The target was ribulose-phosphate 3-epimerase, an enzyme of the pentose phosphate pathway, and the binder was a nanobody of 122 residues. All structures and binding outcomes described here are predictions from modelled interfaces, not measurements.

Target sequence: MNKFIAPSLLAADFGNLQRDIEMINKSEADWFHIDVMDGVFVPNISFGMPVIKAIKKHAKKTLDVHLMIVDPDRFIEDFKNVGADILTVHYEACPHLHRTIQAIKAQGMKAGVSLNPHTPIAVLEDIITDLDLVLLMSVNPGFGGQSFIENTYKKVEQEQLKALIEFSSSNALIEVDGGVTDENIEKLSKVGVDAFVAGNFVFKSKNPLKTISDLKKLAIG

Starting nanobody: QVQLVESGGGSVQPGESLRLSCQASGRTIKDIYMAWYRQAPGKQRELVARIFISGHTNYGDSAWGRFTISRDNTRNTVYLQMTSLNVEDTAVYYCNGVGSASFSPGELSDYWGRGTQVTVSS

The two are predicted to dock like this:
């Protein structure tokens, strides 16, 4: 029963990115979580290929790349080439989702799908056997943070995402992004979440290495 | 204690129809994934039909186009309507349910009935 801690480099110090990458390398974290935003699918722009290539140069752990972009099919091979190990696309950005998932897997990456908060897990019923990861979004903690934590529990507990995965004989992991802290990670783990994305909680802490270690212990139980 | 009890099996001639029922007790089926499987003599158990919590359905290759899974949440029952039966449909039919455990939402419960025999012979 593996539990994965994935610090989000979106919260890192971009003026000292190598230092933050090397800190994560030394930590008990399992993945680097990388959020790519295009300003069209979401109203913000983060970073793309040149930055990810620089991350890959120094990172010694899995690159967990989350694409918040329109028409991600355009870039699947490019993301493989800059070092993505897991590539997650949004259901809402992929009108030909099965083809997109197969293209990701054909490049040798693990394939993930993210759902916007109001998209029910039922949309995954015919594709779940092809997925390695289902990413459940939380957004800005200051806006709807309570409701997005509620949506995570809705999808996992009420809609029973873990039961869907088992019922379908799928190997998909459940990942949660946003709002993860030492106050909620243990409950999230108990309800069936496998991977935990943490940003500011890690990078704004006094001792990020200890914070990551504490999160890992709480997630494992 | 959750139980799944199948009924409606029996012997029929090729071309006839049967309706199987799976009565659940100890838990409501509206919140669990339900399926029918079958196992013919000397063969592995195979999927016949699924019904998801959403009400969406899908079917195994041998059942597609001839069988229909449905459920009635008020009777706590899942059905398998089988039409155009042939000799290859002879098997024990099992009802299956998967959902979160009652007291541990992160743990799963996998329920199986004892099965009902369907025999198709001329």
């Amino acid at each position: 029963m593996n539990k994965f801690i994935a610090p989000s480099l979106l919260a890192a110090d971009f003026g000292n990115l190598q230092r933050d990458i090397e800190m994560i390398n030394k930590s008990e974290a399992d993945w680097f979580h990388i959020d790519v935003m295009d300003g069209v699918f979401v109203p913000n722009i983060s970073f793309g290929m040149p930055v990810i290539k620089a991350i890959k140069k120094h990172a010694k752990k899995t690159l967990d790349v989350h694409l918040m972009i329109v028409d991600p099919d355009r870039f699947i091979e490019d993301f493989k080439n800059v070092g993505a190990d897991i590539l997650t696309v949004h259901y809402e950005a992929c009108p030909h989702l099965h083809r997109t998932i197969q293209a990701i897997k054909a490049q040798g990456m693990k394939a993930g799908v993210s759902l916007n908060p109001h998209t029910p897990i039922a949309v995954l019923e015919d594709i779940i056997t092809d997925l390695d990861l289902v990413l459940l979004m939380s957004v800005n903690p200051g806006f709807g943070g309570q409701s997005f934590i509620e949506n995570t529990y809705k999808k996992v507990e009420q809609e029973q995402l873990k039961a869907l995965i088992e019922f379908s004989s799928s190997n998909a992991l459940i990942e949660v992004d946003g709002g993860v802290t030492d106050e909620n990670i243990e409950k999230l783990s108990k309800v069936g979440v496998d991977a935990f994305v943490a940003g500011n909680f890690v990078f704004k802490s006094k001792n990020p290495l200890k914070t990551i270690s504490d999160l890992k212990k709480l997630a494992i139980g | 204690q959750v139980q799944l009890v199948e009924s409606g099996g029996g012997s029929v001639q090729p071309g006839e129809s049967l309706r199987l029922s799976c009565q659940a007790s100890g838990r409501t089926i509206k919140d669990i994934y339900m399926a029918w499987y079958r196992q013919a003599p000397g063969k592995q158990r195979e999927l016949v039909a699924r019904i998801f919590i959403s009400g969406h359905t899908n079917y195994g290759d041998s059942a597609w186009g001839r069988f229909t899974i449905s459920r009635d949440n008020t009777r706590n029952t899942v059905y398998l309507q089988m039409t155009s039966l042939n000799v290859e449909d002879t098997a024990v039919y099992y009802c299956n349910g998967v959902g979160s455990a009652s007291f541990s939402p992160g743990e799963l419960s996998d329920y199986w009935g004892r099965g009902t025999q369907v025999t198709v012979s001329s």

Residues are numbered sequentially along each chain, without an antibody numbering scheme. In the starting model, the nanobody's three binding loops, CDR1 to CDR3, gathered around the target's Ala163, Leu164 and Phe167. The binder's Tyr33, Ala35, Arg50, Phe52 and Val98 all lay against Phe167. To one side, CDR2 residues Ser54, His56 and Asn58 hydrogen-bonded to the target's acidic Glu125 and Asp126. Elsewhere, binder Asp31 and Ser100 bonded to target Gln160, and binder Leu108 rested on target Lys162, Ala163 and Glu166. This design was the first running best.

## Design 1: positions 35 and 108

What phenylalanine in place of Ala35 and glutamate in place of Leu108 produced was far weaker predicted binding. Ala35, in CDR1, had sat against target Phe167, and Leu108, in CDR3, against target Lys162, Ala163 and Glu166. The variant had no reliable pose, so its contacts were unknown. A large ring may have crowded Phe167, or the new carboxylate may have been repelled by Glu166, but the two effects could not be separated. The starting design was kept.

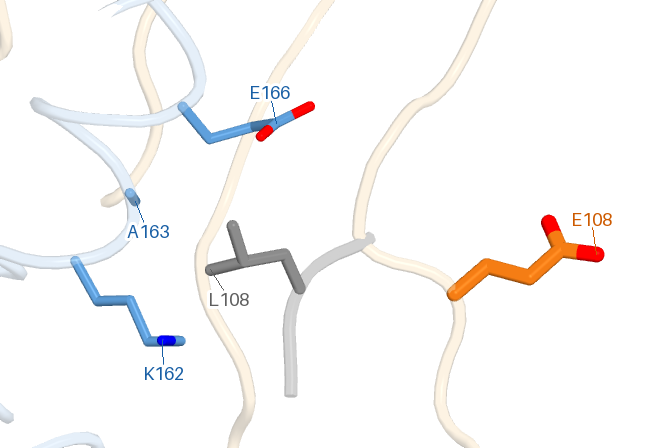
Glutamate in place of Leu108, overlaid on the earlier pose beside target Lys162, Ala163 and Glu166, with the old side chain gray, the new one orange and target residues blue. Throughout, dashed lines are the polar contacts of just the one model drawn; only those that persist from model to model count as bonds in the text.

## Design 2: positions 52, 105 and 108

Engineered together into the running best, leucine in place of Phe52, methionine in place of Pro105 and valine in place of Leu108 greatly loosened predicted binding. Phe52 had spanned target Glu125, Leu164 and Phe167, while Pro105 had leaned on target Glu157. No dependable arrangement of the complex emerged. Losing a flat aromatic face in CDR2 or a proline's restraint on CDR3 could each have been costly, although no single mutation could be blamed. All three were set aside.

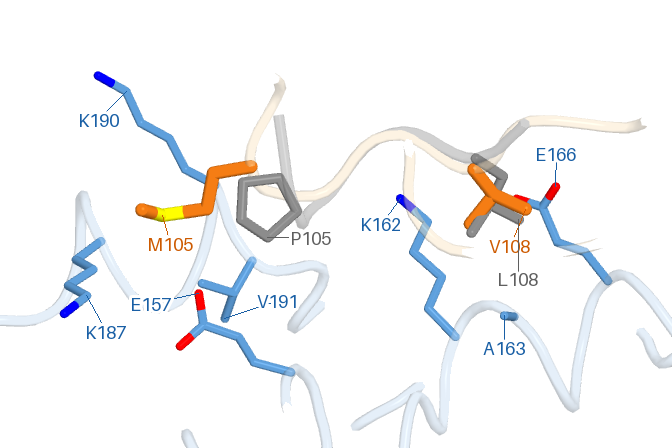
Valine in place of Leu108 and methionine in place of Pro105, with target residues including Glu157, Lys162, Ala163 and Glu166.

## Design 3: position 98

Our model suggested that asparagine in place of Val98 severely hindered recognition of the target. This CDR3 valine had nestled against target Ala163, Glu166 and Phe167, and without it the binder could not be placed with confidence. Asparagine is similar in size but polar, and its amide would probably have given up water without finding replacement hydrogen bonds on the methyl group and ring nearby. Valine stayed.

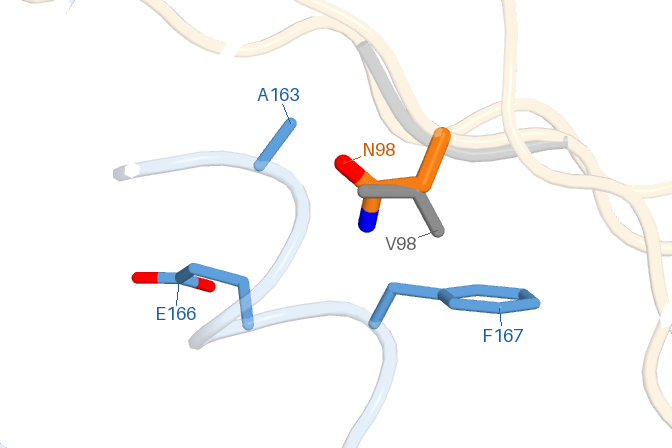
Asparagine in place of Val98, with target Ala163, Glu166 and Phe167.

## Design 4: position 33

With leucine in place of Tyr33, engagement with the target was predicted to fade sharply. The CDR1 tyrosine had covered target Ala163, Leu164 and Phe167 and hydrogen-bonded to the backbone of target Glu159. The variant's pose was uncertain. Leucine kept the hydrophobic character but lacked both ring and hydroxyl, which suggested that being nonpolar was not enough here. Tyrosine was retained.

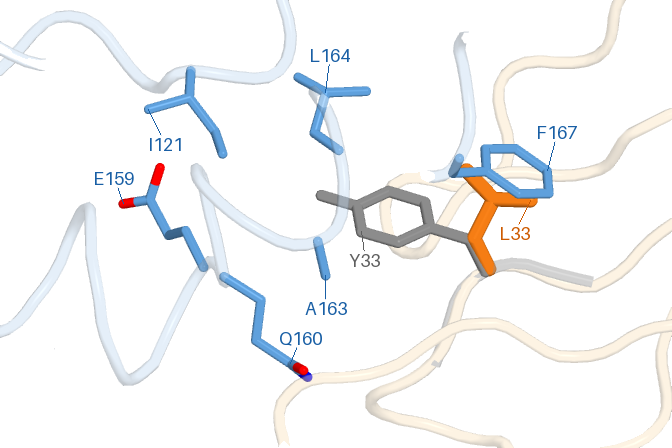
Leucine in place of Tyr33, overlaid on the earlier pose near target Glu159, Ala163, Leu164 and Phe167.

## Design 5: positions 54, 99 and 106

Versus the running best, a design with asparagine in place of Ser54, asparagine in place of Gly99 and isoleucine in place of Gly106 was predicted to bind far worse. Ser54 had hydrogen-bonded to target Glu125. Gly99 had only grazed target Gln160 and Ala163, and Gly106 had brushed target Lys162 and the stretch from Lys190 to Gly192. No trustworthy pose was found. A branched side chain at 106 may have lacked room, or the longer residue at 54 may have spoiled the bond to Glu125. None of the mutations was kept.

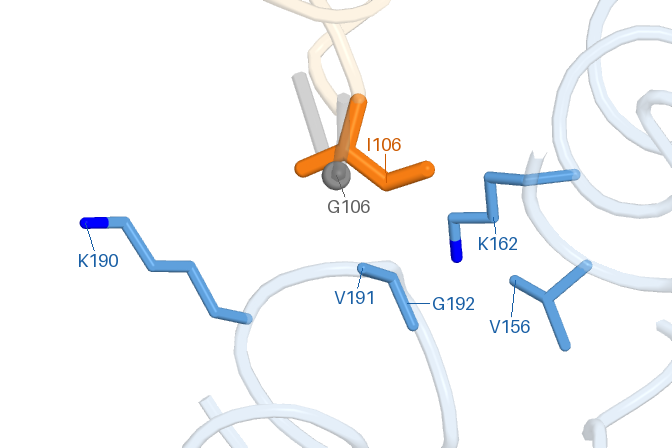
Isoleucine in place of Gly106, with target Val156, Lys162, Lys190, Val191 and Gly192.

## Design 6: position 50

Predicted affinity with leucine in place of Arg50 was badly compromised. The CDR2 arginine had lain against target Phe167, and the variant did not settle into a convincing pose. Arginine's long chain and flat, positively charged tip suit an aromatic neighbour, and the shorter leucine probably could not reproduce that fit. The starting design remained the running best.

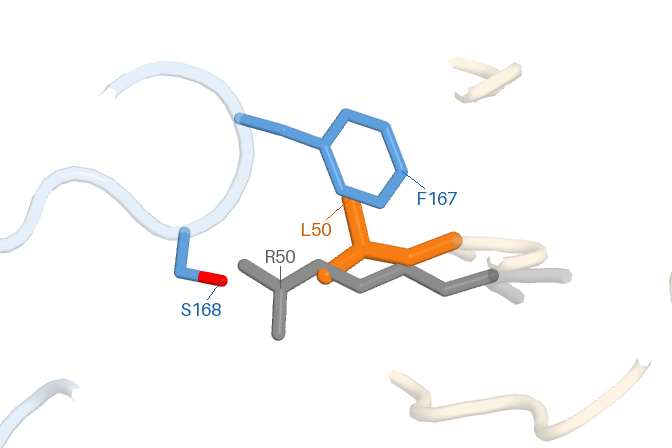
Leucine in place of Arg50, with target Phe167 and Ser168.

## Design 7: positions 53 and 56

What leucine in place of Ile53 and tyrosine in place of His56 produced was tighter predicted binding. Ile53 had skimmed target Gln160, and leucine lightly touched Glu125 and Glu159 as well. Tyr56 lay on target Glu125 and Asp126 as histidine had, but without the hydrogen bond to Asp126.

The backbone of binder Ser54 gained a bond to Glu125, while binder Tyr33 and Asn58 lost theirs to Glu159 and Asp126. Those lost bonds were evidently dispensable, and a better-seated CDR2 may have outweighed them. Both mutations were carried forward, with the credit undivided.

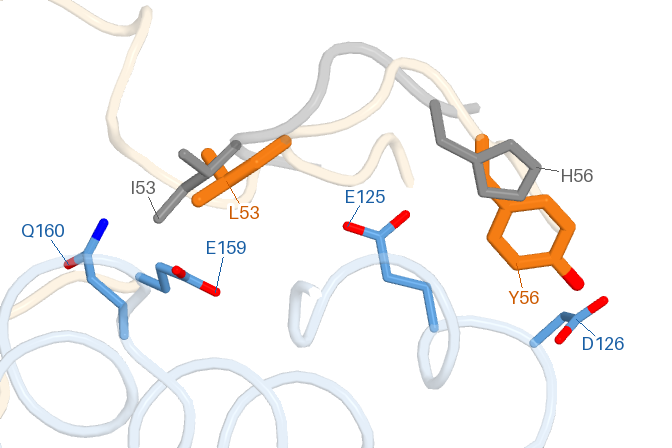
Tyrosine in place of His56 and leucine in place of Ile53, with target Glu125, Asp126, Glu159 and Gln160.

## Design 8: position 52

Engineered into the running best, tyrosine in place of Phe52 tightened predicted binding. The ring kept its contacts with target Glu125, Leu164 and Phe167, and the new residue also hydrogen-bonded to target Ser168. The likely explanation was that the added hydroxyl reached a polar partner at the edge of the hydrophobic patch at no cost in packing. This became the running best.

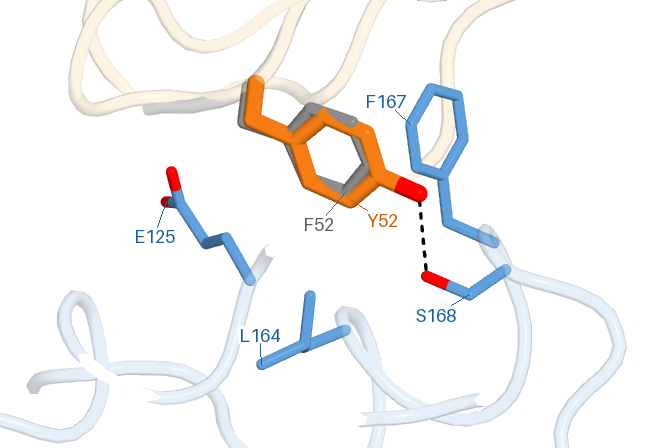
Tyrosine in place of Phe52, with target Glu125, Leu164, Phe167 and Ser168.

## Design 9: position 56

Our model suggested that methionine in place of Tyr56 hindered recognition of the target. Both side chains lay on target Glu125 and Asp126, so the contacts alone did not explain the decline. A rigid ring with a polar tip may have suited this acidic surface better than a flexible, nonpolar chain. Tyr56 stayed.

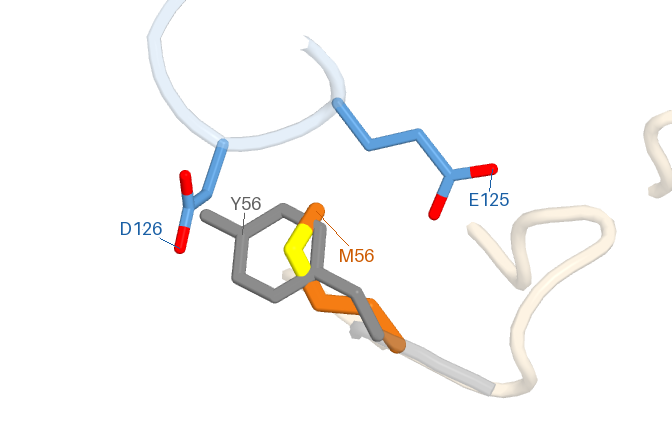
Methionine in place of Tyr56, with target Glu125 and Asp126.

## Design 10: positions 50 and 105

With valine in place of Arg50 and glycine in place of Pro105, modelled engagement with the target fell steeply. By now Arg50 lay against target Phe167 and Ser168 and hydrogen-bonded to the Phe167 backbone, whereas Pro105 only brushed target Glu157, Lys190 and Val191. The variant could not be positioned reliably. In light of design 6, losing arginine was a plausible cause, though glycine might also have made CDR3 too flexible. Neither mutation was adopted.

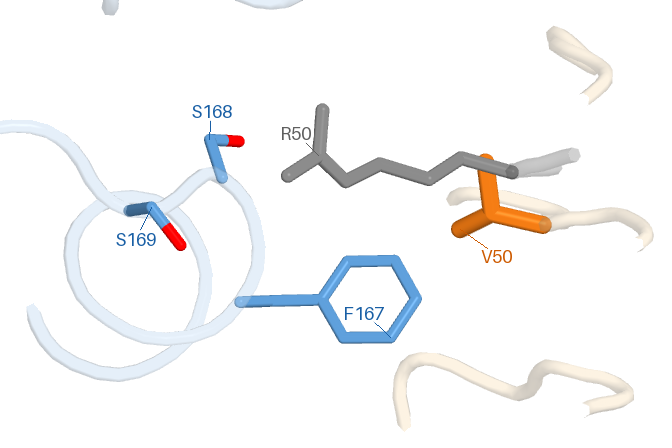
Valine in place of Arg50, with target Phe167, Ser168 and Ser169.

## Design 11: positions 99, 103 and 108

Versus the running best, a design with arginine in place of Gly99, glycine in place of Phe103 and valine in place of Leu108 was predicted to bind better. Position 99 still only grazed target Gln160 and Ala163, and position 103 had no lasting target contact before or after. Val108 kept leucine's contacts with target Lys162, Ala163 and Glu166, while binder Ser100 lost a side-chain hydrogen bond to Gln160.

These contacts did not account for the gain, which may have come from a change in the shape of CDR3. Valine at 108 was tolerated here, shifting suspicion in design 2 toward the other mutations. All three were carried forward.

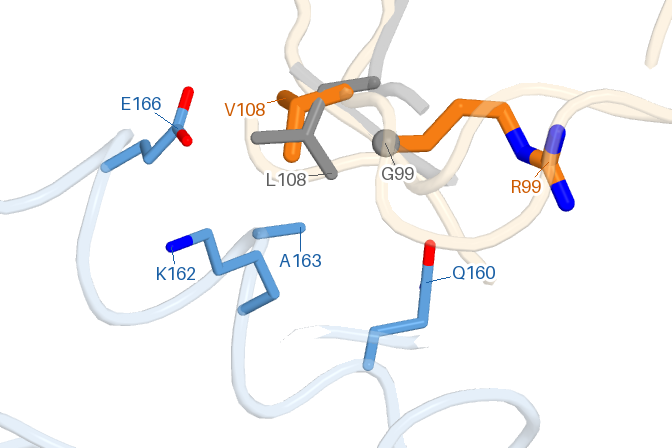
Valine in place of Leu108 and arginine in place of Gly99, with target Gln160, Lys162, Ala163 and Glu166.

## Design 12: positions 56, 98 and 106

Predicted affinity with leucine in place of Tyr56, leucine in place of Val98 and tyrosine in place of Gly106 was heavily compromised. Leu56 still lay on target Glu125 and Asp126, and Leu98 reached target Glu166 in addition to Phe167. Gly106 had by this stage formed a backbone-to-backbone hydrogen bond with target Lys190, which tyrosine exchanged for packing on Val191. Binder Ser54 also lost its backbone bond to Glu125.

The added side-chain contacts apparently did not make up for losing backbone bonds on both flanks, perhaps because extra bulk displaced the loops. The running best was unchanged.

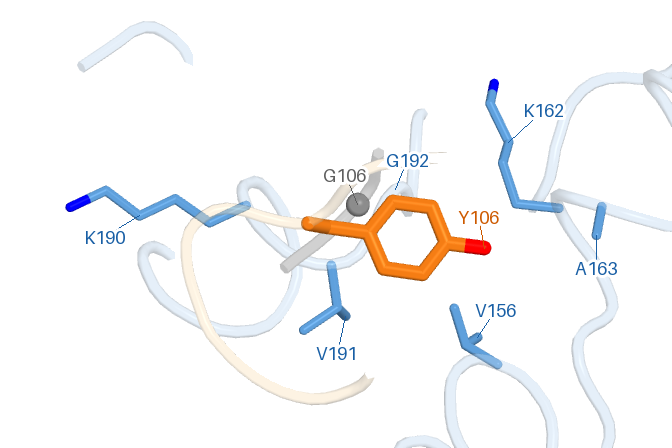
Tyrosine in place of Gly106, with target residues including Lys162, Lys190, Val191 and Gly192.

## Design 13: position 102

What glutamate in place of Ser102 produced was stronger predicted binding. Neither residue touched the target consistently, so direct contacts offered no explanation. An effect on CDR3 conformation or on longer-range electrostatics was possible. Glu102 joined the running best.

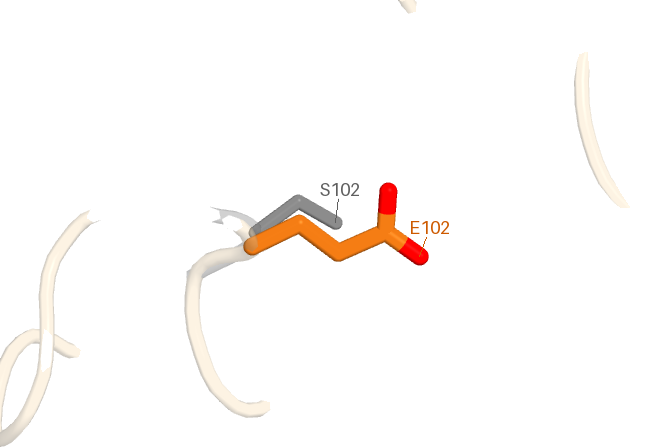
Glutamate in place of Ser102, with no target residue close enough to be drawn.

## Design 14: positions 98 and 106

Engineered into the running best, phenylalanine in place of Val98 and methionine in place of Gly106 loosened predicted binding drastically. The nanobody moved to a different pose. Position 98 left target Phe167 for Lys217 and Leu218, and position 106 gave up its backbone bond with target Lys190 to lie on Leu209, Lys210 and Ser213. The original site probably could not accommodate one or both larger side chains. Both mutations were dropped.

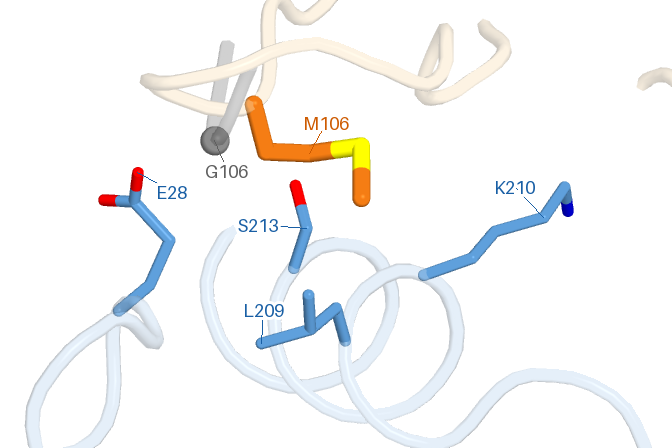
Methionine in place of Gly106, with the old binder overlaid on the new pose near target Glu28, Leu209, Lys210 and Ser213.

## Design 15: positions 53, 54 and 98

Our model suggested that aspartate in place of Leu53, alanine in place of Ser54 and leucine in place of Val98 strongly hindered recognition of the target. Leu53 and Ser54 had both bonded to target Glu125 through their backbones, Ser54 also through its hydroxyl, and Val98 had rested on target Phe167. No credible pose remained. Aspartate would have brought a like charge near Glu125, alanine removed the hydroxyl, and leucine added bulk beside Phe167. Any of these could have contributed, and none was kept.

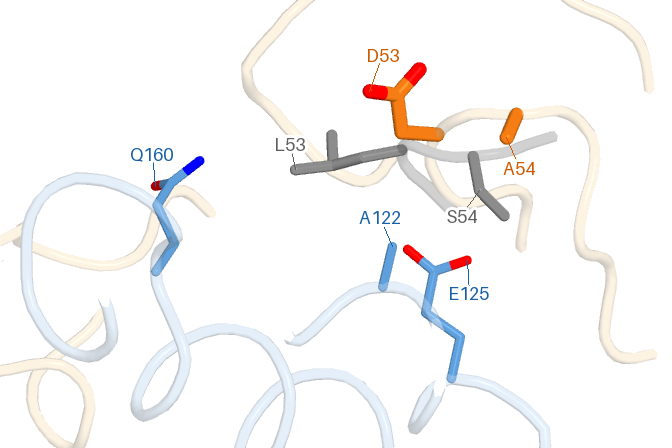
Aspartate in place of Leu53 and alanine in place of Ser54, overlaid on the earlier pose near target Ala122, Glu125 and Gln160.

## Design 16: positions 53, 54 and 99

With glycine in place of Leu53, threonine in place of Ser54 and glycine in place of Arg99, engagement with the target was predicted to fade. The hydrogen bonds from positions 53 and 54 to target Glu125 survived, and threonine added packing against it. Position 99 still made only glancing contact with target Gln160 and Ala163. The contacts therefore left the decline unexplained, although two new glycines may have loosened the loops. The running best stood.

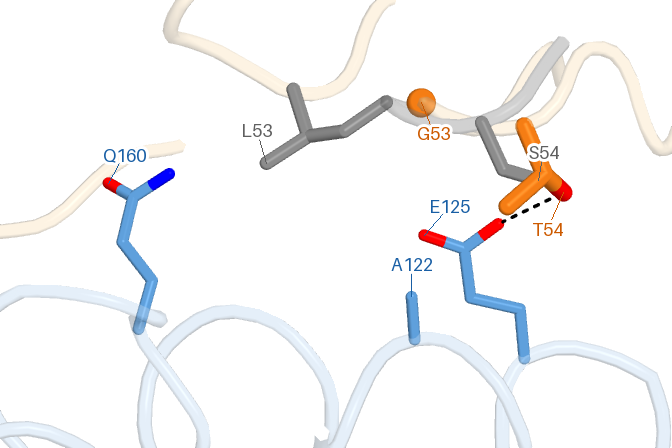
Threonine in place of Ser54 and glycine in place of Leu53, with target Ala122, Glu125 and Gln160.

## What the predictions favored

The overall best was design 13, which had a confidently modelled interface and was predicted to bind far better than the start. It carried the new residues Tyr52, Leu53, Tyr56, Arg99, Glu102, Gly103 and Val108.

Final nanobody: QVQLVESGGGSVQPGESLRLSCQASGRTIKDIYMAWYRQAPGKQRELVARIYLSGYTNYGDSAWGRFTISRDNTRNTVYLQMTSLNVEDTAVYYCNGVRSAEGSPGEVSDYWGRGTQVTVSS

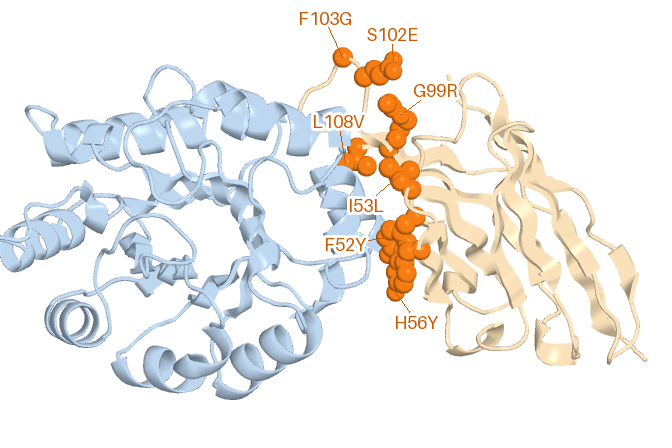
The final complex, with the target pale blue, the binder pale orange and the side chains that differ from the start as orange spheres.

The predictions favored a close-fitting cover over the target's Ala163, Leu164 and Phe167. On the binder, that meant aromatic Tyr33, long and positively charged Arg50, and compact, nonpolar Val98, with the small Ala35 alongside. Tyrosine was preferred at 52, where it could both pack on this patch and bond to target Ser168.

At the target's acidic Glu125 and Asp126, the favored arrangement combined backbone bonds from binder positions 53 and 54, a small hydroxyl side chain at 54 and a tyrosine ring at 56. On the other flank, it paired binder Gly106 with the backbone of target Lys190 and placed a modest hydrophobic residue at 108. The backbones of binder Asp31 and Ser100 held target Gln160. Glu102 also helped in the predictions, despite making no steady contact.

The clearest things to avoid, each tested alone, were leucine at 33 or 50, asparagine at 98 and methionine at 56. Extra bulk at 35, 98 or 106 and acidic residues at 53 or 108 also accompanied large predicted losses, but only in combination with other mutations, so those warnings were less certain.